# Substitutions in a minibinder against a Deinococcus monooxygenase family protein

Our target was an antibiotic biosynthesis monooxygenase family protein from Deinococcus, possibly just one domain of it.

Target sequence: MYARVVMVMIRQGKTEGTVEIFQDALIPVLREQAGFRGARLLTDANSGKGLMITLWESEAQMRANEASGFFREQLARFAPVLSAPPSAEHYEVSVSV

Starting 83-residue minibinder: MSELEELIEFYKENIKKGIKLFKRRIKLFKRLLKEHASSEKLRKKLERKLRMAKEFLEGYREAKNEWIEFLRRKLREERRRNQ

The predicted pose of the binder on its target:
Amino acid sequence: MYARVVMVMIRQGKTEGTVEIFQDALIPVLREQAGFRGARLLTDANSGKGLMITLWESEAQMRANEASGFFREQLARFAPVLSAPPSAEHYEVSVSV
Amino acid sequence: MSELEELIEFYKENIKKGIKLFKRRIKLFKRLLKEHASSEKLRKKLERKLRMAKEFLEGYREAKNEWIEFLRRKLREERRRNQ
């Protein structure tokens, strides 16, 4: 199992709006992606920092999703609520409970 | 073109598309409000959609400068490290 971890800087006062876009716009289309296993959105309203975590059955499926342009198109939808472009890191899930 | 230069061009194009899309949606919802104002429930729904579309358009305009400026700064930092 692999994870893509996207760091976001949420514009002042837009944490709830970011949660809404994640829940209502992004999650439904993620559920249709091959190998998608789950997602988490972590937010800190005081700092404005957030982490968008997506979980994938395999590294190959995560990389294919990223290479298809799907990922960049979805990140662009957050432009109205983020003060800086998101950045992504990739991890193997070594332990999951 | 570097990966940062390609990313800058990608976001510039996508932010422009978002601005254009929400300008069109604002015009649409204004037209629908004029044409279908007789139903109070439909009128309130369209007013909410119009308000949200205006907020998103404003957000895209703010991002147009902030995101590109952030990436251009990163590109300048990358170029200095490679000198």

Every structure and outcome here was computed, and none was measured in an experiment.

## Mutant 1

When p.Phe22Glu was applied, contact with the target was predicted to strengthen. Yet position 22, in the binder's first helix, made no lasting contact with the target as either residue, so the interface offered no explanation. Perhaps glutamate suited the binder's own helix better. This mutant became the baseline, the design to beat.

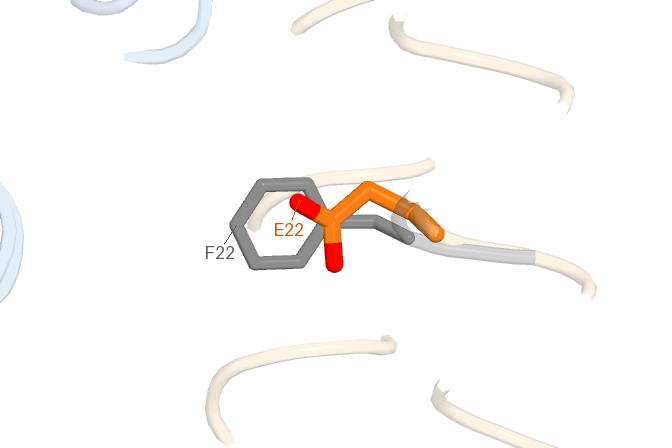
The p.Phe22Glu site, with the old binder laid onto the new pose, the old side chain gray and the new one orange; target residues, blue in close-ups, are too distant to appear. Each close-up shows one of several predicted models, with close polar atoms joined by dashes; the discussion ignores those that don't recur across predictions.

## Mutant 2

The substitution p.Gly59Ile greatly weakened predicted binding. Gly59, in the binder's second helix, had just grazed the target's Arg11, Ala79 and Pro80. With isoleucine there, the binder could no longer be placed reliably. Glycine has no side chain, and that probably let the helix lie close against the target. The baseline stood.

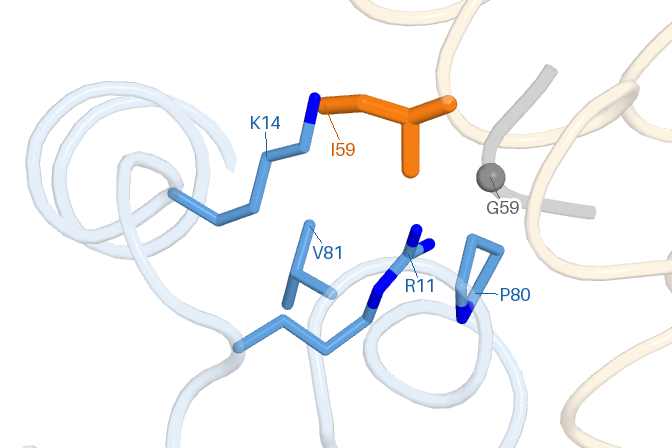
The p.Gly59Ile site with target Arg11, Lys14, Pro80 and Val81.

## Mutant 3

Predicted engagement of the target by the p.Phe56Asn + p.Tyr60Phe mutant waned sharply. In the second helix, Phe56 had covered a nonpolar patch formed by the target's Gly17, Ile21, Pro80 and Val81. The small, polar asparagine reached only Pro80. Phe60, meanwhile, kept the tyrosine's contacts with target Ala79 and Pro80. That made position 56 the likelier cause, though it was not tested alone. Neither substitution was kept.

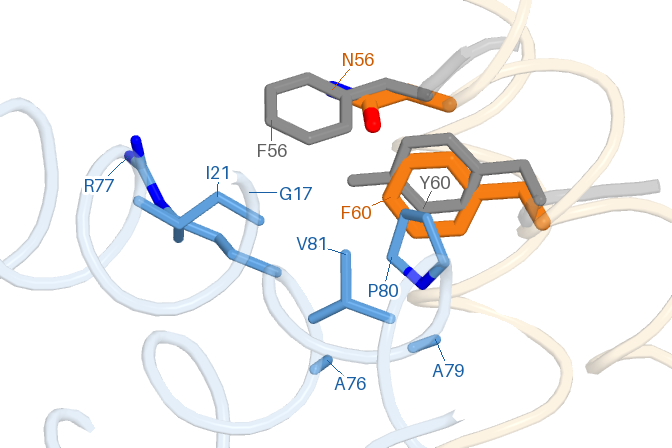
The p.Phe56Asn + p.Tyr60Phe sites with target Gly17, Ile21, Ala79, Pro80 and Val81.

## Mutant 4

Basically, p.Tyr11Leu + p.Gly59Asp pushed predicted binding far downward. The binder's Tyr11, in the first helix, had rested against target Ala76 and Pro85, but this mutant gave no trustworthy arrangement to inspect. Aspartate may have crowded the tight spot at position 59, as isoleucine seemed to, although losing the tyrosine ring could also have contributed. We stayed with the baseline.

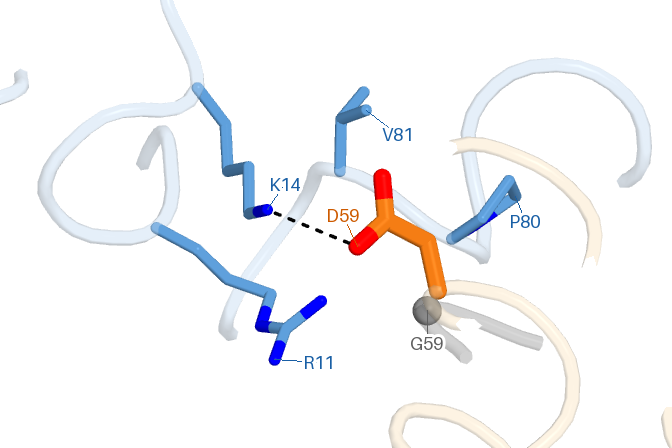
The p.Gly59Asp site with target Arg11, Lys14, Pro80 and Val81.

## Mutant 5

With p.Arg25Gly + p.Arg51Tyr + p.Tyr60His + p.Glu66Asn applied, the hold on the target was expected to weaken greatly. The binder's second helix lost the salt bridges from Arg51 to target Glu16 and from Glu66 to target Arg11. Asn66 merely brushed target Ser83, and His60 kept target Pro80 but let go of Ala79. Position 25 lay away from the target, though glycine can loosen a helix. A new bridge from binder Glu55 to target Lys14 apparently could not compensate, and the whole set was dropped.

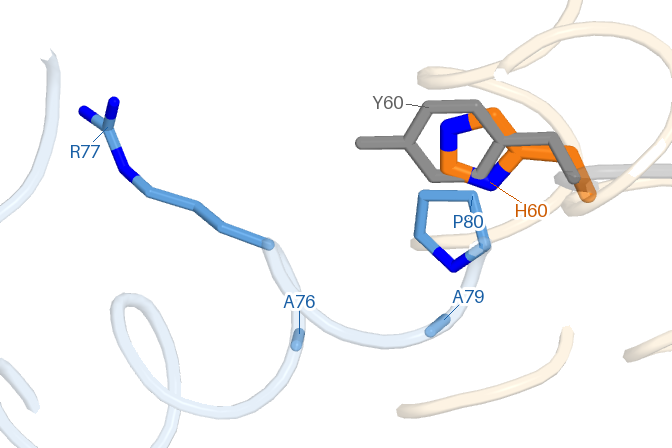
The p.Tyr60His site with target Ala76, Arg77, Ala79 and Pro80.

## Mutant 6

The combination p.Phe56Leu + p.Tyr60Phe + p.Trp67Phe + p.Phe70Arg weakened computed binding severely, leaving the binder's position uncertain. Consider what Trp67, in the second helix, had been doing. It had nestled against the target's Phe78, Ala79, Leu82, Ala84 and Pro85, and hydrogen-bonded to the Leu82 backbone. Phenylalanine is smaller and has no ring NH to donate that bond. The rings at binder positions 56 and 70 went too, so blame could not be assigned. The baseline remained.

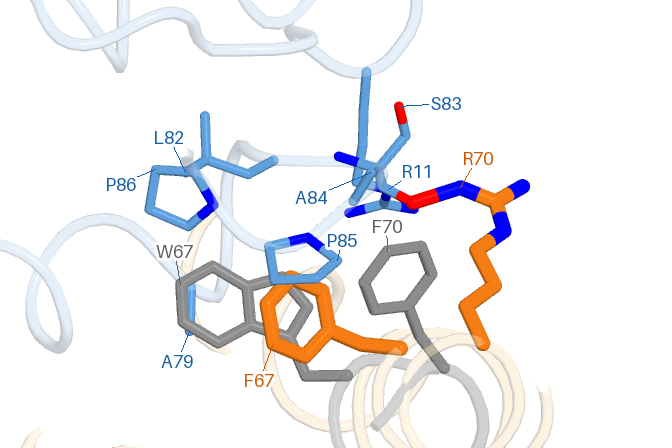
The p.Trp67Phe and p.Phe70Arg sites with target Leu82, Ser83, Ala84, Pro85 and Pro86.

## Mutant 7

Modelled engagement by the p.Arg48Tyr + p.Met52Arg + p.Trp67Met + p.Phe70Tyr mutant waned. Along the second helix, Tyr48 reduced a salt bridge with target Glu20 to a hydrogen bond, while Arg52 formed its own bridge to Glu20 but lost target Glu16. Met67 still touched target Leu82, Ala84 and Pro85, but gave up Phe78, Ala79 and the backbone hydrogen bond. Tyr70 held only target Pro85, and binder Tyr60 and Ala63 slipped off target Ala79. Thinner packing seemed a plausible cause, and nothing was carried forward.

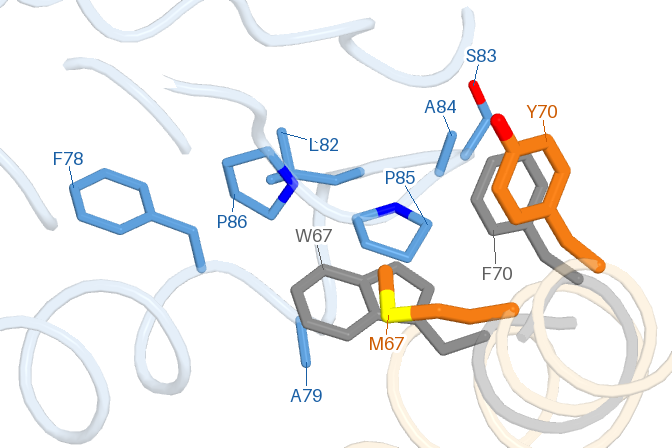
The p.Trp67Met and p.Phe70Tyr sites with target Phe78, Ala79, Leu82, Ala84 and Pro85.

## Mutant 8

In essence, p.Met52Phe + p.Tyr60His left predicted binding about where it was. Phe52 kept the methionine's contacts with target Glu16 and Glu20 and added Gly17. Binder Lys49 gained a salt bridge to target Asp24, and binder Phe56 reached target Glu20. On the other side of the ledger, His60 again lost target Ala79. Gains and losses may have cancelled, or each may have mattered little. The baseline was unchanged.

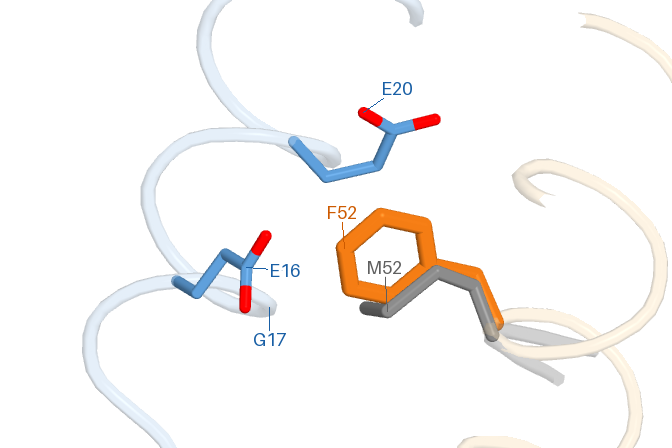
The p.Met52Phe site with target Glu16, Gly17 and Glu20.

## Mutant 9

When p.Arg51Pro was introduced, contact with the target was predicted to weaken. The salt bridge to target Glu16 disappeared, binder Tyr11 left target Pro85, and binder Phe56 left target Gly17, although binder Glu55 picked up target Lys14. Proline removes the charge and also tends to kink a helix, so either effect could have been responsible. We kept Arg51.

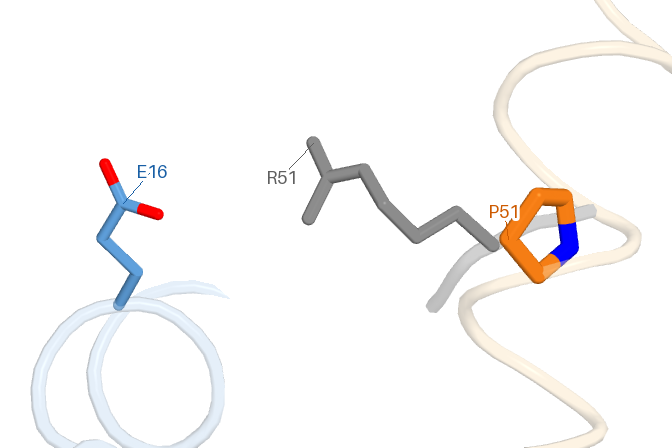
The p.Arg51Pro site with target Glu16.

## Mutant 10

The substitution p.Tyr60Asp weakened predicted binding drastically. Tyrosine had lain across target Ala79 and Pro80, whereas aspartate touched only Pro80, and binder Ile15 came into contact with Ala79. Now, histidine had also lost Ala79 in mutant 8 without an overall penalty. So the larger problem was probably replacing a ring with a short, charged group beside nonpolar surface. Aspartate was not kept.

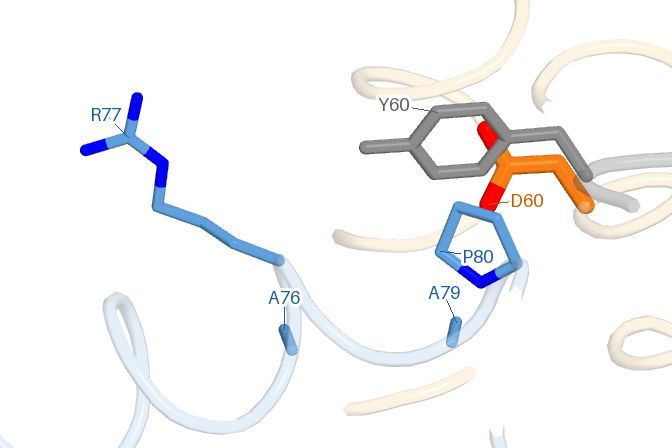
The p.Tyr60Asp site with target Ala76, Arg77, Ala79 and Pro80.

## Mutant 11

Computed engagement by the p.Tyr11Val + p.Tyr60Ile + p.Trp67Ala + p.Leu71Trp mutant fell steeply, and no dependable complex emerged. The binder lost aromatic side chains that had faced target Ala76, Pro80 and Leu82, among others. Alanine could neither fill the space of Trp67 nor supply its hydrogen bond. A tryptophan at position 71, where leucine had met target Pro85, did not rescue the combination. The baseline stayed.

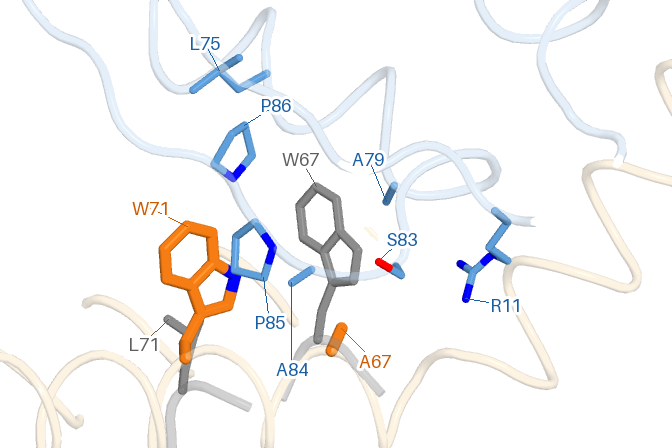
The p.Trp67Ala and p.Leu71Trp sites, with the mutant laid onto the earlier design's pose, near target Ala79, Ala84, Pro85 and Pro86.

## Mutant 12

Basically, p.Ala63Leu + p.Glu66Lys drove predicted binding a long way down, with no convincing placement of the binder. Both positions lay in the second helix, and each offered a possible reason. Ala63 had sat against target Ala79, where leucine may have been too large. Glu66 had paired with target Arg11, which a positive lysine would tend to repel. Both substitutions were discarded.

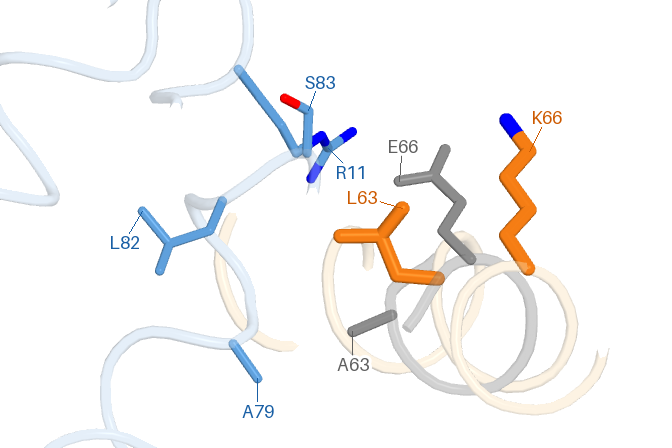
The p.Ala63Leu + p.Glu66Lys sites with target Arg11, Ala79, Leu82 and Ser83.

## Mutant 13

When p.Phe70Arg was applied alone, the grip on the target was expected to weaken. Arginine still touched target Ala84 and Pro85, just as phenylalanine had, though binder Tyr11 lost target Pro85. So the same partners did not guarantee the same result. A flat ring presumably suited that nonpolar loop better than a flexible, charged chain did. Phe70 remained.

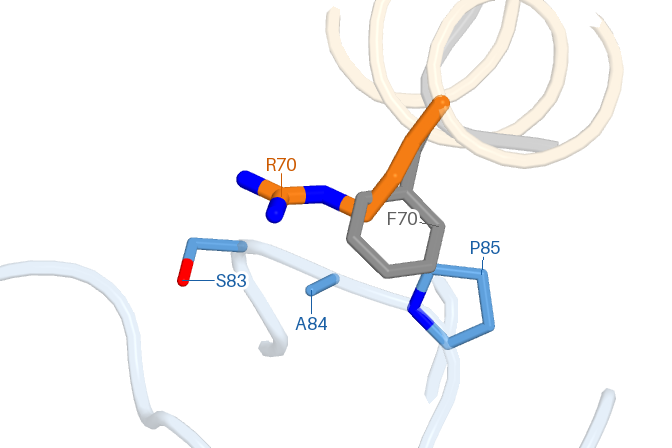
The p.Phe70Arg site with target Ser83, Ala84 and Pro85.

## Mutant 14

The pair p.Leu7Phe + p.Phe56Gln greatly weakened modelled binding, and the binder had no reliable resting place. Leu7, early in the first helix, had leaned on target Arg72, and a ring may have fitted poorly there. Glutamine, like asparagine earlier, put a polar amide where Phe56 had covered target Ile21, Pro80 and Val81. The two effects could not be separated, and the baseline held.

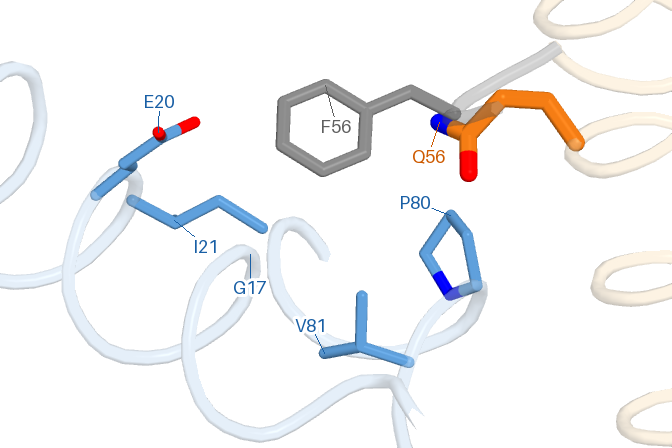
The p.Phe56Gln site with target Gly17, Glu20, Ile21, Pro80 and Val81.

## Mutant 15

Predicted engagement of the target by the p.Tyr60Phe + p.Glu66Asp mutant intensified. Phe60 stayed on target Ala79 and Pro80, suggesting that the hydroxyl was dispensable, and the shorter Asp66 preserved the salt bridge to target Arg11. Binder Tyr11 actually lost target Pro85, so the contacts did not account for the gain. Both substitutions conserved the essential chemistry, and they entered the new baseline together.

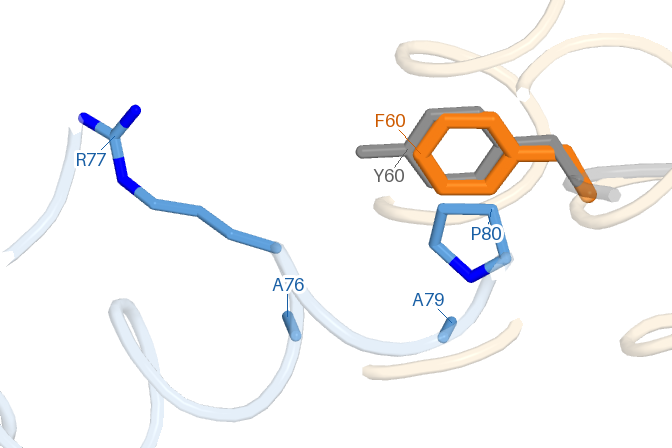
The p.Tyr60Phe site with target Ala76, Arg77, Ala79 and Pro80.

## Mutant 16

Put simply, p.Leu28Glu + p.Ser38Asp + p.Phe60Tyr + p.Asp66Glu pushed predicted binding downward. Positions 60 and 66 returned to their original residues and kept the same target partners. Position 28, in the first helix, and position 38, in the connecting loop, had no stable target contact before or after. Undoing the previous gain could explain the decline, but the added acids might have played a part. The baseline kept Phe60 and Asp66.

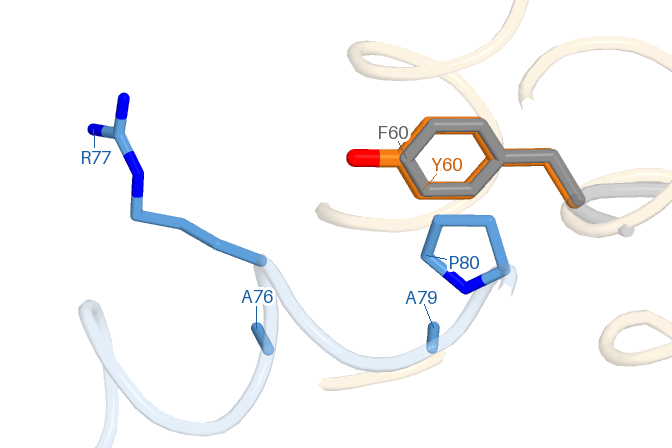
The p.Phe60Tyr site with target Ala76, Arg77, Ala79 and Pro80.

## Mutant 17

Once p.Leu7Phe + p.Tyr11Lys + p.Glu58Asp + p.Glu62Arg was applied, contact with the target was predicted to weaken sharply, and the complex became uncertain. In the second helix, Glu62 had formed a salt bridge with target Arg11, so arginine set like charges together. Glu58 had only skimmed target Lys14. In the first helix, lysine replaced the ring lying on target Ala76, and phenylalanine added bulk beside target Arg72. Any of these might have hurt, and none was retained.

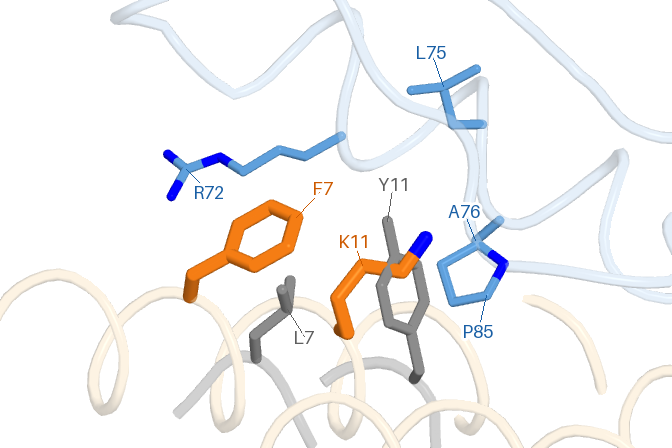
The p.Tyr11Lys and p.Leu7Phe sites with target Arg72, Leu75, Ala76 and Pro85.

## Mutant 18

The combination p.Asn14Gln + p.Leu28Glu + p.Met52Leu + p.Arg61Tyr improved predicted binding. Binder Gln14, in the first helix, preserved the contact with target Ala76, while positions 28 and 61 stayed clear of the target. Leu52 touched both target Glu16 and Glu20, where methionine in this baseline had reached only Glu20. That same target glutamate also gained a salt bridge from binder Lys49 and a contact from binder Phe56. A snugger fit there was plausible, but no substitution was isolated. All four passed into the new baseline.

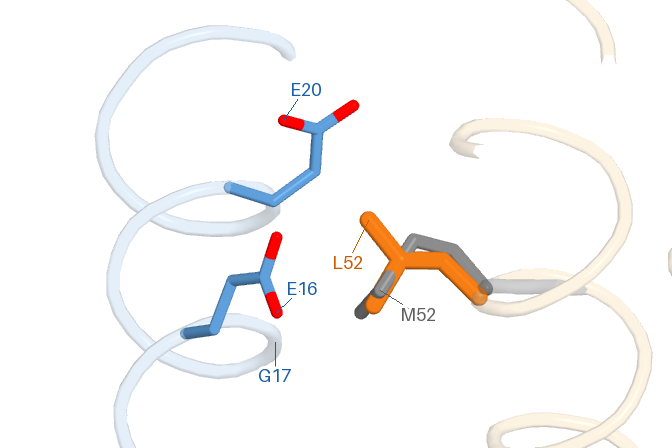
The p.Met52Leu site with target Glu16, Gly17 and Glu20.

## Mutant 19

Computed engagement by the p.Gly59Phe mutant dropped steeply. Where glycine had lightly touched target Arg11, Ala79 and Pro80, a large ring left the binder without a credible placement. Branched, acidic and aromatic replacements had now all fared badly, which pointed to a lack of room. The baseline kept Gly59.

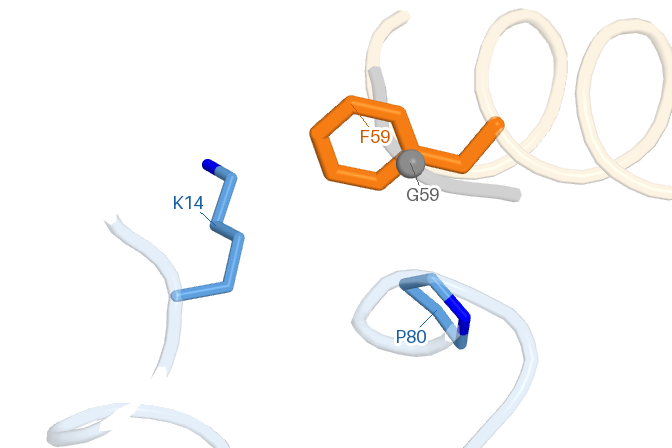
The p.Gly59Phe site with target Lys14 and Pro80.

## What this target wanted

The best design was mutant 18, carrying p.Asn14Gln + p.Phe22Glu + p.Leu28Glu + p.Met52Leu + p.Tyr60Phe + p.Arg61Tyr + p.Glu66Asp. Its predicted binding was far better than the starting design's, and its interface was modelled with confidence.

Final sequence: MSELEELIEFYKEQIKKGIKLEKRRIKEFKRLLKEHASSEKLRKKLERKLRLAKEFLEGFYEAKNDWIEFLRRKLREERRRNQ

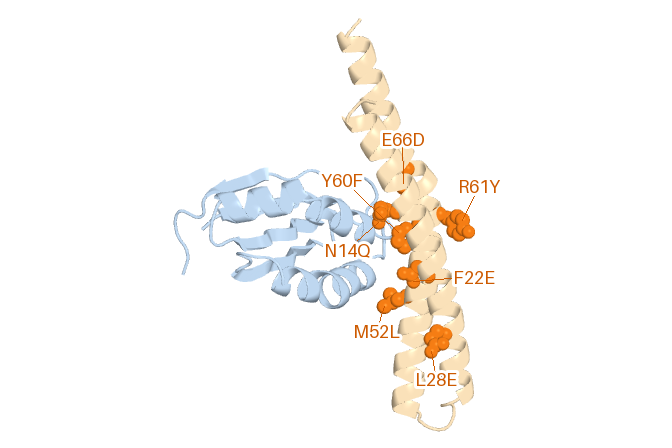
The whole final complex, with the target pale blue, the binder pale orange and side chains that differ from the start as orange spheres.

So what did the predictions favor? At the center, they favored aromatic side chains along the binder's second helix. Phe56 covered target Ile21, Pro80 and Val81, and Phe60 lay on target Ala79 and Pro80. Trp67 spanned the target's surface from Phe78 to Pro86 and hydrogen-bonded to its Leu82 backbone, while binder Phe70 and Leu71 met target Pro85. Between those rings, the predictions favored tiny residues, above all Gly59 and probably Ala63.

Around that core, they favored complementary charges. Binder Glu62 and Asp66 faced target Arg11, and binder Glu55 faced target Lys14. Binder Arg48, Lys49 and Arg51 served the acidic patch of target Glu16 and Glu20, with binder Leu52 tucked alongside. From the first helix, Leu7, Phe10, Tyr11 and Gln14 covered the target's Arg72, Glu73 and Ala76.

The predictions argued against bulk at binder position 59, aspartate at 60, arginine at 70 and proline at 51. With less certainty, because these substitutions came only in combinations, they also argued against replacing binder Tyr11, Phe56 or Trp67, and against placing positive charge opposite the target's Arg11.